# Fitting a nanobody to a Burkholderia cupin

This site on a cupin domain-containing protein from Burkholderia posed a mixed chemical problem. Its strands and loops placed arginines among aromatic rings and valines, so a binder had to cover greasy surface while accommodating charges that are costly to bury.

Target sequence: MQIVDVLGIAGQIDVRYFNRVVARSGDQVVRMSVMTEPFGWHRHDNADEVFVGIDGTLVLEVLEGDAVACVRLQRGQLATVPRGTVHRTRPEGGRSVNLTVESADASTEWCDGPAT

Starting nanobody: EVQLVESGGGLVQPGGSLRLSCAASGFDFEGYAMSWVRQAPGKGLEWIGRIEFLDYTEYNPSLESLVTISRDNSKNTLYLQMNSLRAEDTATYYCARDLGGGSSRDLSFLDYWGQGTTVTVSS

In silico complex, binder last:
């Protein structure tokens, strides 16, 4: 058993975006993300994705029909993006740290965002 | 300070195999994903695949049957094994540090690149 210090790792990251696997549980993987810029619009057709706020505020933008819904995840909050849902993430206030939990075989389909 | 140096390129006959190496320094090698990219003469950049923490790999589907990416974290060395090489695999091959978003669609997540090693497939 090894301890992964997510906040310690995040404190050493000075690039605009950083994502890596930090843990595995069965067929599920836990990833961390550190970002100062948005990650692009995409979807996962074969996996739901749980987002967990760790530091700063992560804005999770979700395309619902013709509209974009925004969910703000602060430290200790989480939300699930159902499979097939087009979404993106961005930091609010300059920097965010989050975890995700998803199937290890999740595929990513890059998408165009809303027209406006 | 981040440095990536590819090696192992050269001339190889069609049907042959070749293993490329990428020596890395100046960063937490095991903690970052690493990608291979190639550029055939006169062509654009083509993402080959990546390896990340716990050795998860993802490949460009068009190349998946031809290549295997591996690494040795104790030596800070990334490898690309290529098999059944054809003339169309002639290219300069680059390793790059991957911020975790690299793919054939968006190479902007590759923040540091090596200078490349050239592979020529010719009889």
């Amino acid at each position: 058993m090894q301890i992964v210090d997510v906040l310690g790792i995040a404190g050493q990251i000075d690039v605009r975006y950083f994502n890596r696997v930090v843990a595995r549980s069965g067929d599920q993987v836990v990833r961390m993300s550190v970002m100062t810029e948005p990650f692009g619009w995409h979807r996962h057709d074969n996996a739901d994705e749980v987002f967990v706020g760790i530091d700063g505020t992560l804005v999770l933008e979700v395309l619902e029909g013709d509209a974009v819904a925004c969910v703000r995840l602060q430290r200790g909050q989480l939300a699930t993006v159902p499979r097939g849902t087009v979404h993106r993430t961005r930091p609010e206030g300059g920097r965010s740290v989050n975890l995700t939990v998803e199937s290890a075989d999740a595929s990513t389909e890059w998408c165009d965002g809303p027209a406006t | 300070e981040v440095q990536l140096v590819e090696s192992g390129g050269g001339l190889v006959q069609p049907g042959g195999s070749l293993r490329l190496s990428c020596a890395a320094s100046g960063f937490d090698f095991e903690g970052y994903a690493m990608s291979w990219v190639r550029q055939a003469p006169g062509k654009g950049l083509e993402w080959i695949g990546r390896i990340e923490f716990l050795d998860y790999t993802e490949y460009n589907p068009s190349l998946e049957s031809l290549v295997t990416i591996s690494r040795d974290n104790s030596k800070n060395t990334l490898y690309l094994q290529m098999n059944s090489l054809r003339a169309e695999d002639t290219a300069t091959y680059y390793c790059a540090r991957d911020l975790g978003g690299g793919s054939s669609r968006d190479l902007s997540f590759l923040d540091y690149w090596g200078q490349g090693t050239t592979v020529t497939v010719s009889s």

All structures were modeled, so every effect on binding is a prediction rather than a measurement. Numbering is sequential along each chain, not by an antibody scheme.

Initially, the binder's CDR1 touched target Phe18, CDR2 lay against target Arg20, Val21, Arg24, Val29 and Arg31, and CDR3 reached from around target Tyr17 to Phe39 and Trp110. Each variant was made from and compared with the baseline, the best design so far. All swaps were in the binder.

## Ala32, Glu53, Ile109 and Tyr111

With alanine in place of Tyr32, glutamate in place of Phe53, isoleucine in place of Phe109 and tyrosine in place of Asp111, predicted binding was far weaker. Tyr32 had covered target Phe18, Phe53 target Arg20 and Val21, and Phe109 target Arg16, Tyr17 and Phe39, while Asp111 grazed target Val15. Losing three packed rings plausibly mattered, but no reliable pose emerged and no swap could be singled out.

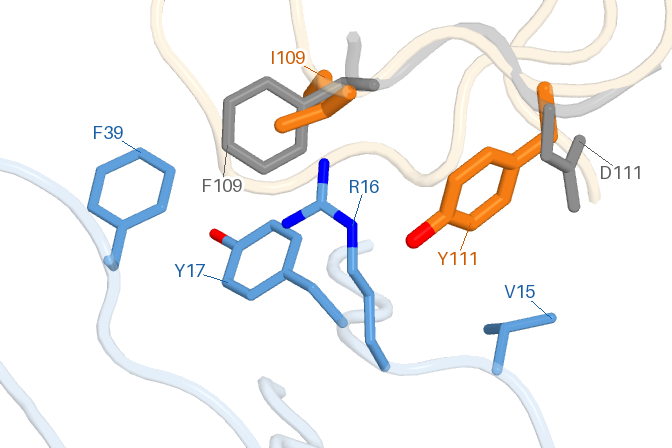
Isoleucine in place of Phe109 and tyrosine in place of Asp111, overlaid on the baseline pose, with old side chains gray, new ones orange and target Val15, Arg16, Tyr17 and Phe39 blue. Dashes in these pictures mark polar contacts in a single prediction; some don't hold up in repeat predictions, and the text doesn't count them.

## Isoleucine in place of Leu54

Isoleucine in place of Leu54 was expected to hurt binding. This CDR2 leucine had only brushed target Val21, and the variant could not be placed with confidence. So slight a contact did not explain the loss.

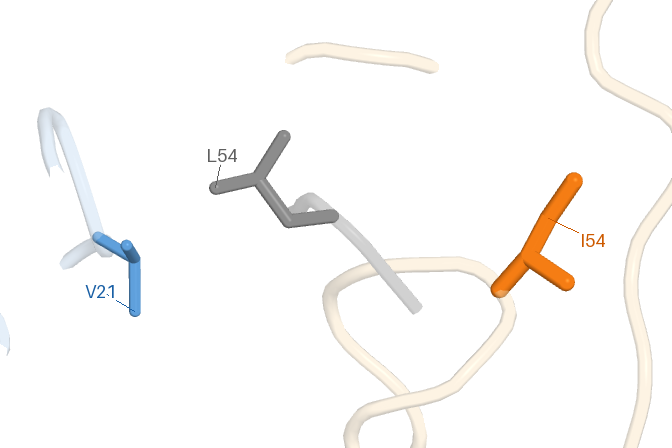
Isoleucine in place of Leu54, overlaid on the baseline pose beside target Val21.

## Valine in place of Phe53

Valine in place of Phe53 left predicted binding essentially unchanged. The smaller CDR2 side chain kept target Arg20 but let go of Val21. Binder Leu54 picked up that valine and binder Tyr56 reached target Ala104, while binder Arg105 lost its hydrogen bond to the backbone of target Trp110. Gains and losses may have canceled, and the swap was not kept.

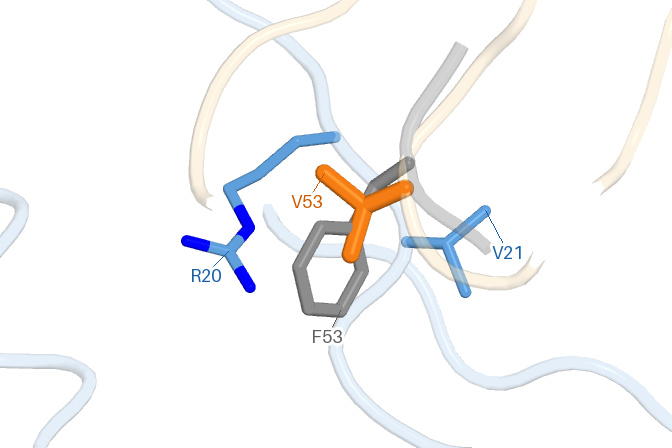
Valine in place of Phe53, with target Arg20 and Val21.

## Glutamine in place of Gly31

Glutamine in place of Gly31 made little difference to predicted binding. The CDR1 glycine had scarcely met target Phe18 and Arg20, whereas glutamine hydrogen-bonded to that arginine. The bond perhaps only repaid the cost of ordering a flexible side chain. The baseline stood.

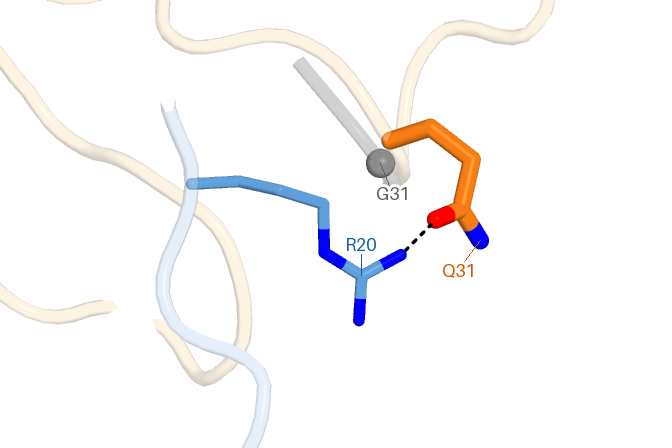
Glutamine in place of Gly31, beside target Arg20.

## Leu33, Asp54, Lys102 and Pro103

Leucine in place of Ala33, aspartate in place of Leu54, lysine in place of Gly102 and proline in place of Ser103 were together predicted to boost binding. All four were carried forward.

The old residues had made little or no steady contact. Now Leu33 leaned on target Arg20, and Asp54 formed a salt bridge with target Arg24. In CDR3, Lys102 lay against target Phe39 and paired with target Glu102, while Pro103 rested on target Trp110. Binder Glu52 also gained packing against target Val21.

In exchange, binder Tyr56 lost target Val21 and its hydrogen bond to Arg24, and binder Leu99 lost target Tyr17. Complementary charges and new packing probably outweighed these losses, though the credit belonged to the set.

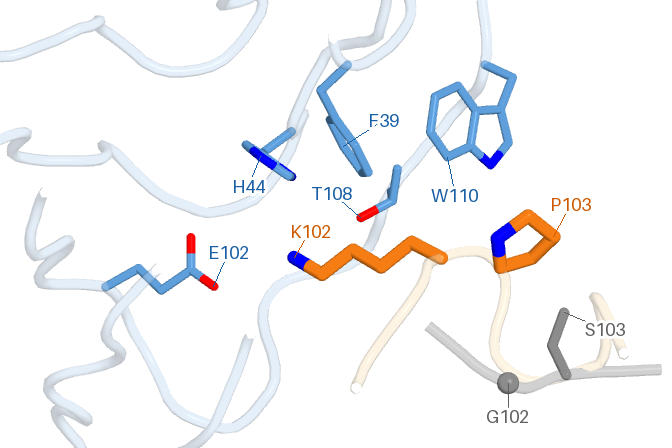
Lysine in place of Gly102 and proline in place of Ser103, with the old binder overlaid on the new pose near target Phe39, Glu102 and Trp110.

## Phenylalanine in place of Glu52

Phenylalanine in place of Glu52 was predicted to destabilize the complex severely. The CDR2 glutamate had formed a salt bridge with target Arg31, packed against target Val21 and hydrogen-bonded to its backbone. A phenyl ring can supply neither polar interaction, a likely reason that no convincing pose remained.

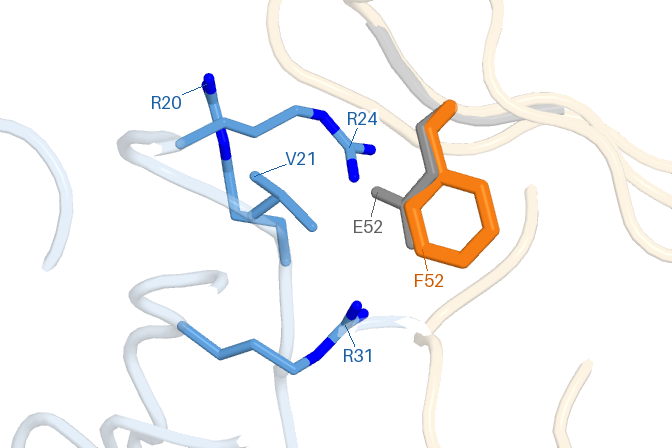
Phenylalanine in place of Glu52, overlaid on the baseline pose near target Val21 and Arg31.

## Lysine in place of Tyr56

Predicted binding was much weaker with lysine in place of Tyr56. The CDR2 ring had lain against target Arg24, and aromatic faces are good partners for arginine. Lysine presumably traded that packing for charge repulsion, although the variant's pose was uncertain.

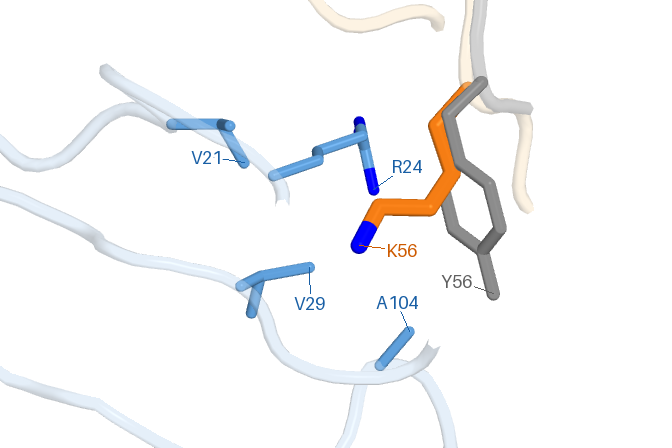
Lysine in place of Tyr56, overlaid on the baseline pose near target Val21, Arg24 and Val29.

## Val31, Ile52, Tyr99 and Trp101

Valine in place of Gly31, isoleucine in place of Glu52, tyrosine in place of Leu99 and tryptophan in place of Gly101 greatly reduced predicted binding. Both glycines had made only glancing contacts, while Leu99 had packed against target Val15 and shared a backbone hydrogen bond with target Asn19. With no dependable pose, the lost bridge from Glu52 to target Arg31 and crowding in CDR3 both remained suspects.

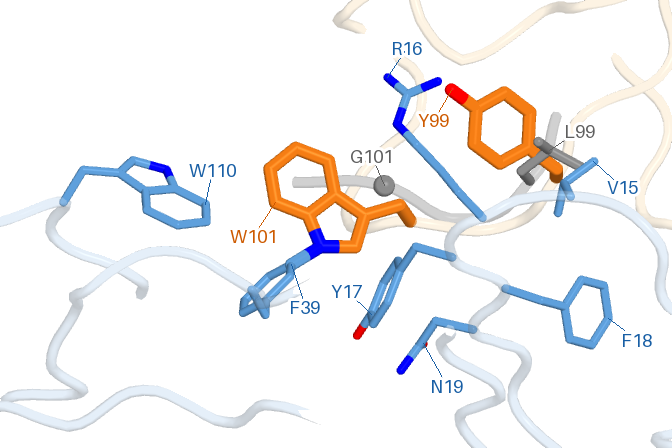
Tyrosine in place of Leu99 and tryptophan in place of Gly101, with target Val15, Tyr17, Asn19 and Phe39.

## Alanine in place of Phe109

Alanine in place of Phe109 was expected to hurt binding badly. This CDR3 ring had rested on target Tyr17, and without it the nanobody found no clear pose. A methyl group was probably too small to replace the aromatic packing.

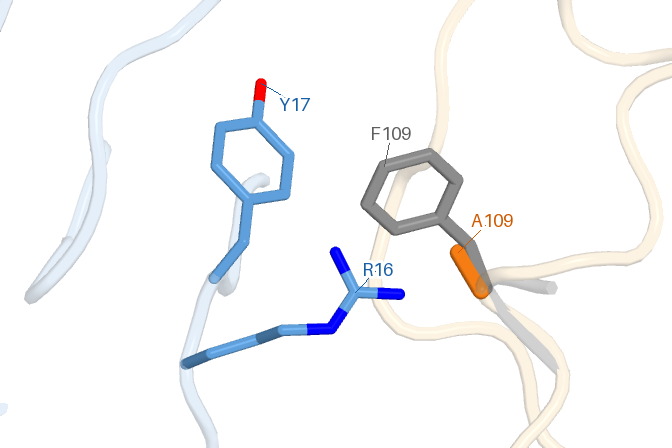
Alanine in place of Phe109, overlaid on the baseline pose beside target Arg16 and Tyr17.

## Ile32, Met99, Trp102 and Ile103

Combining isoleucine in place of Tyr32, methionine in place of Leu99, tryptophan in place of Lys102 and isoleucine in place of Pro103 was predicted to diminish binding sharply. The original residues had covered target Phe18, Val15, Phe39 and Trp110, respectively, and the lysine had also paired with target Glu102. The new contacts could not be established, but hydrophobicity seemed a poor substitute for shape and charge.

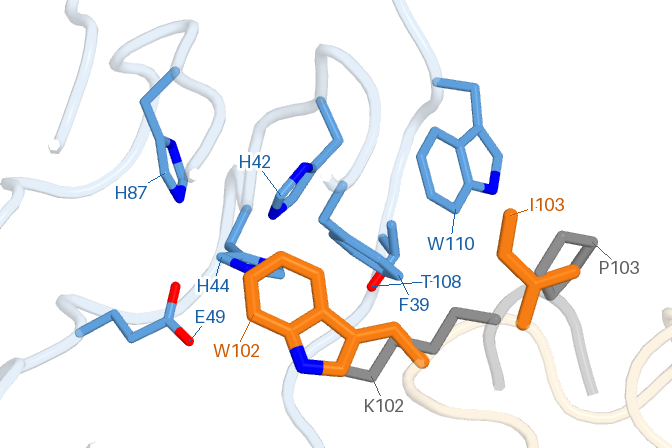
Tryptophan in place of Lys102 and isoleucine in place of Pro103, overlaid on the baseline pose near target Phe39, Thr108 and Trp110.

## Leu32, Val33, Pro99 and Leu109

With leucine in place of Tyr32, valine in place of Leu33, proline in place of Leu99 and leucine in place of Phe109, predicted binding was greatly reduced. The outgoing side chains had met target Phe18, Arg20, Val15 and Tyr17, respectively. Proline, which lacks an amide hydrogen, might also have disrupted backbone pairing with target Asn19. The pose was unresolved, and the blame could not be divided.

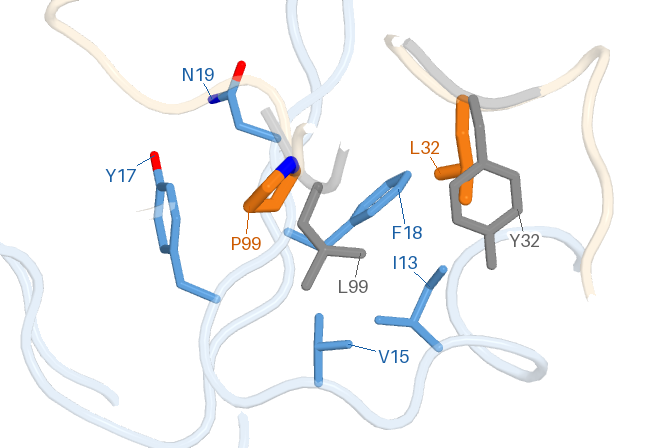
Proline in place of Leu99 and leucine in place of Tyr32, with target Val15, Phe18 and Asn19.

## Lys31, Gln52, Ser53 and Ile100

Lysine in place of Gly31, glutamine in place of Glu52, serine in place of Phe53 and isoleucine in place of Gly100 were predicted to destabilize the complex greatly. The glycines had hardly touched the target, but Glu52 had paired with target Arg31 and Phe53 had covered target Arg20 and Val21. A more positive binder with less packing there plausibly suited these arginines poorly, though no trustworthy pose showed it.

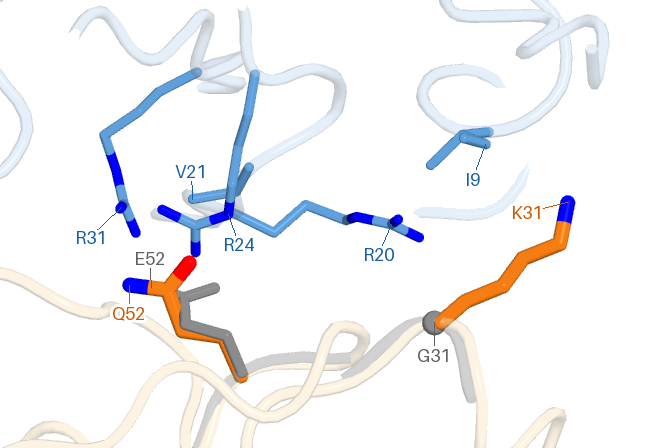
Glutamine in place of Glu52 and lysine in place of Gly31, overlaid on the baseline pose near target Arg20, Val21 and Arg31.

## Arginine in place of Leu99

Arginine in place of Leu99 made predicted binding far weaker. Leucine had sat against target Val15 while its backbone paired with target Asn19. The variant had no secure pose, perhaps because a long, charged side chain fitted poorly into this nonpolar contact.

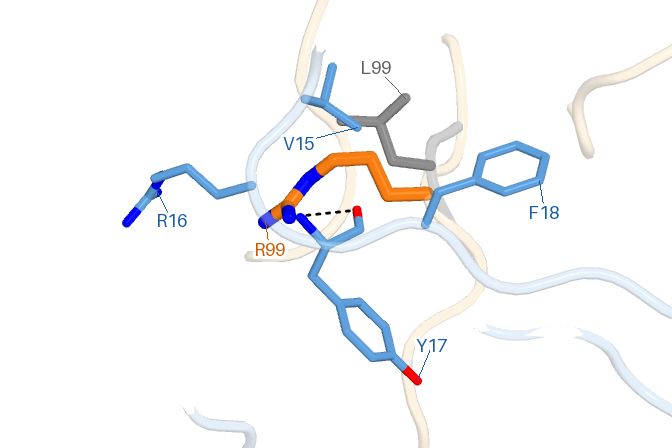
Arginine in place of Leu99, with target Val15, Arg16, Tyr17 and Phe18.

## Leu29, Tyr54, Tyr100 and Gly102

Leucine in place of Phe29, tyrosine in place of Asp54, tyrosine in place of Gly100 and glycine in place of Lys102 were expected to hurt binding severely. Phe29 had lacked a steady target contact, and Gly100 had skimmed target Tyr17 and Asn19. Removing the salt bridges from Asp54 and Lys102 to target Arg24 and Glu102 offered one explanation, but the variant could not be positioned reliably.

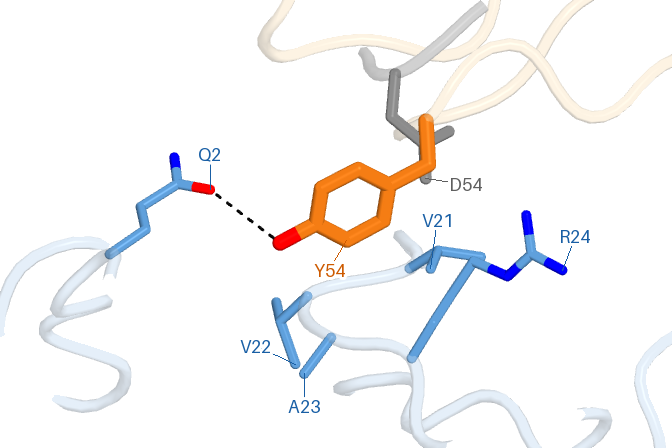
Tyrosine in place of Asp54, with target Val21, Ala23 and Arg24.

## Arginine in place of Gly100

Predicted binding was reduced with arginine in place of Gly100. Where glycine had grazed target Tyr17 and Asn19, arginine packed against target Phe39 and Trp110. The added contacts did not explain the decline. Partly burying a charge, or losing glycine's backbone freedom in CDR3, may have cost more than they returned.

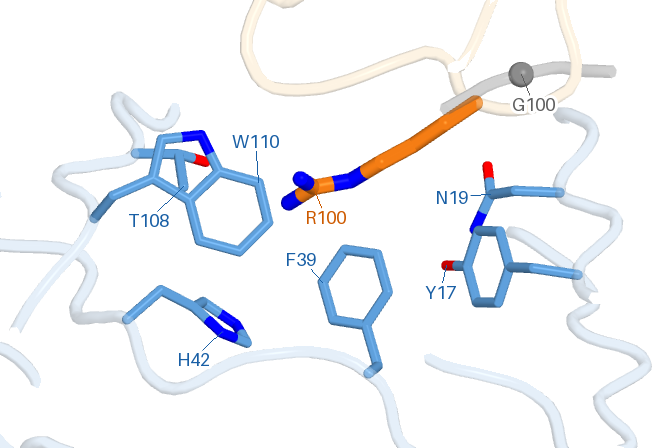
Arginine in place of Gly100, with target Tyr17, Asn19, Phe39 and Trp110.

## Glutamine in place of Gly31, revisited

On the baseline that now carried four swaps, glutamine in place of Gly31 improved predicted binding and was kept. A marginal contact again became a hydrogen bond to target Arg20. This time CDR3 also gained: Leu99 recovered target Tyr17, Pro103 reached target Thr108, and Asp106 hydrogen-bonded to target Trp110. Since the same bond had earlier brought no benefit, its value apparently depended on the surrounding interface.

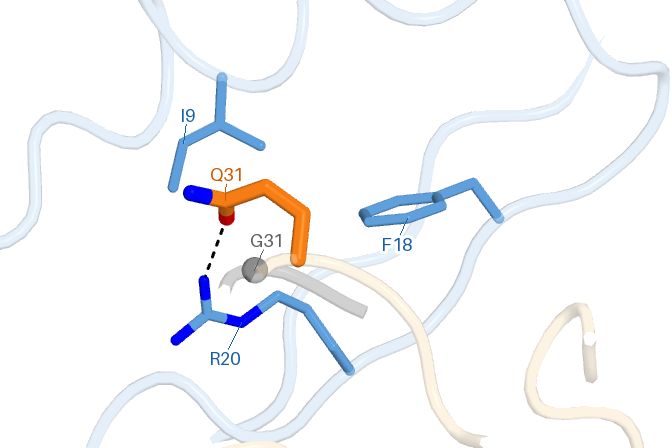
Glutamine in place of Gly31, with target Ile9, Phe18 and Arg20.

## Valine in place of Phe53, revisited

Valine in place of Phe53 was now predicted to stabilize the complex, and it joined the baseline. As before, valine held target Arg20 and released Val21, which this time went to binder Asp54. The smaller neighbor may have let the aspartate settle closer, a possible advantage now that position 54 carried a salt bridge.

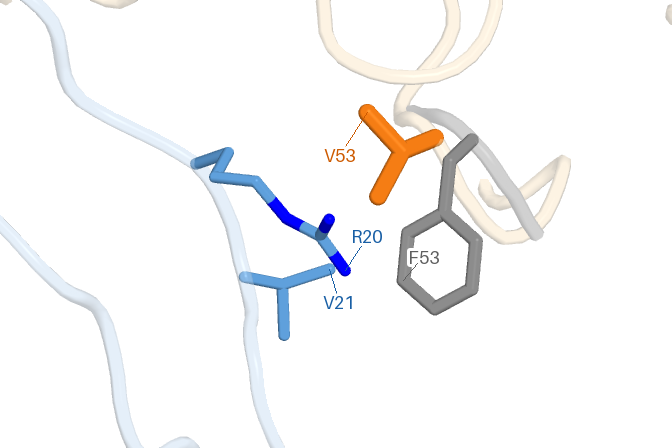
Valine in place of Phe53, beside target Arg20 and Val21.

## Valine in place of Leu99

With valine in place of Leu99, predicted binding was about the same. Valine retained target Tyr17 and the backbone bond to Asn19 but no longer reached Val15, and binder Ser108 lost its backbone hydrogen bond to target Arg16. The surviving contacts apparently sufficed, but leucine stayed.

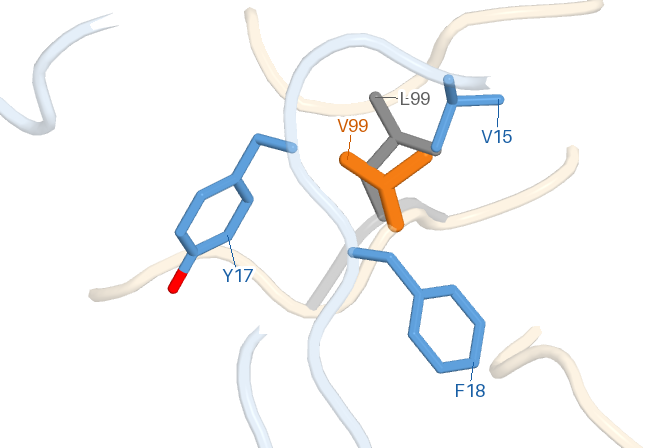
Valine in place of Leu99, with target Val15, Tyr17 and Phe18.

## The final design and what this target wants

The best design carried Gln31, Leu33, Val53, Asp54, Lys102 and Pro103. Its predicted binding was far stronger than the starting nanobody's, and its interface was modeled with confidence.

Final sequence: EVQLVESGGGLVQPGGSLRLSCAASGFDFEQYLMSWVRQAPGKGLEWIGRIEVDDYTEYNPSLESLVTISRDNSKNTLYLQMNSLRAEDTATYYCARDLGGKPSRDLSFLDYWGQGTTVTVSS

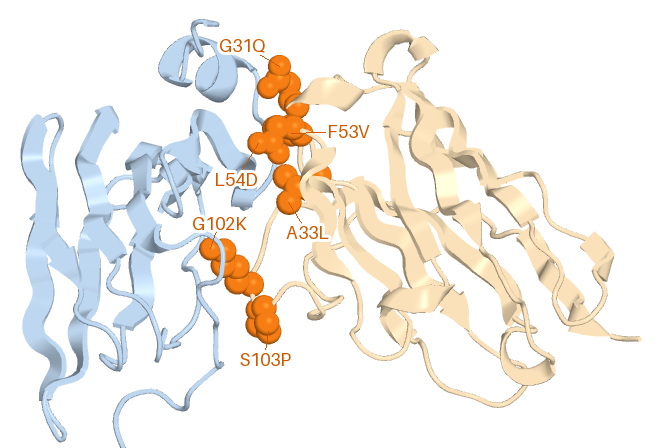
The final complex, with the target pale blue, the binder pale orange and side chains that differ from the start as orange spheres.

The predictions favored acids in CDR2, with Glu52 facing target Arg31 and Asp54 facing target Arg24, supported by the ring of binder Tyr56. Around target Arg20 they favored aliphatic packing from Leu33 and Val53 and a hydrogen bond from Gln31, although the last two helped only after other swaps. Binder Tyr32 covered target Phe18, but was never tested alone.

In CDR3, they favored leucine or valine at 99, with its backbone paired to target Asn19, and an aromatic Phe109 against target Tyr17, Phe39 and Trp110. Binder Pro103 and Asp106 also met that tryptophan, and Lys102 paired with target Glu102 despite lying near target Arg31.

The predictions argued against positive charge at binder positions 56, 99 and 100, isoleucine at 54, and removing the acid at 52 or the ring at 109. Overall, they favored matched charge and fitted shape over added bulk.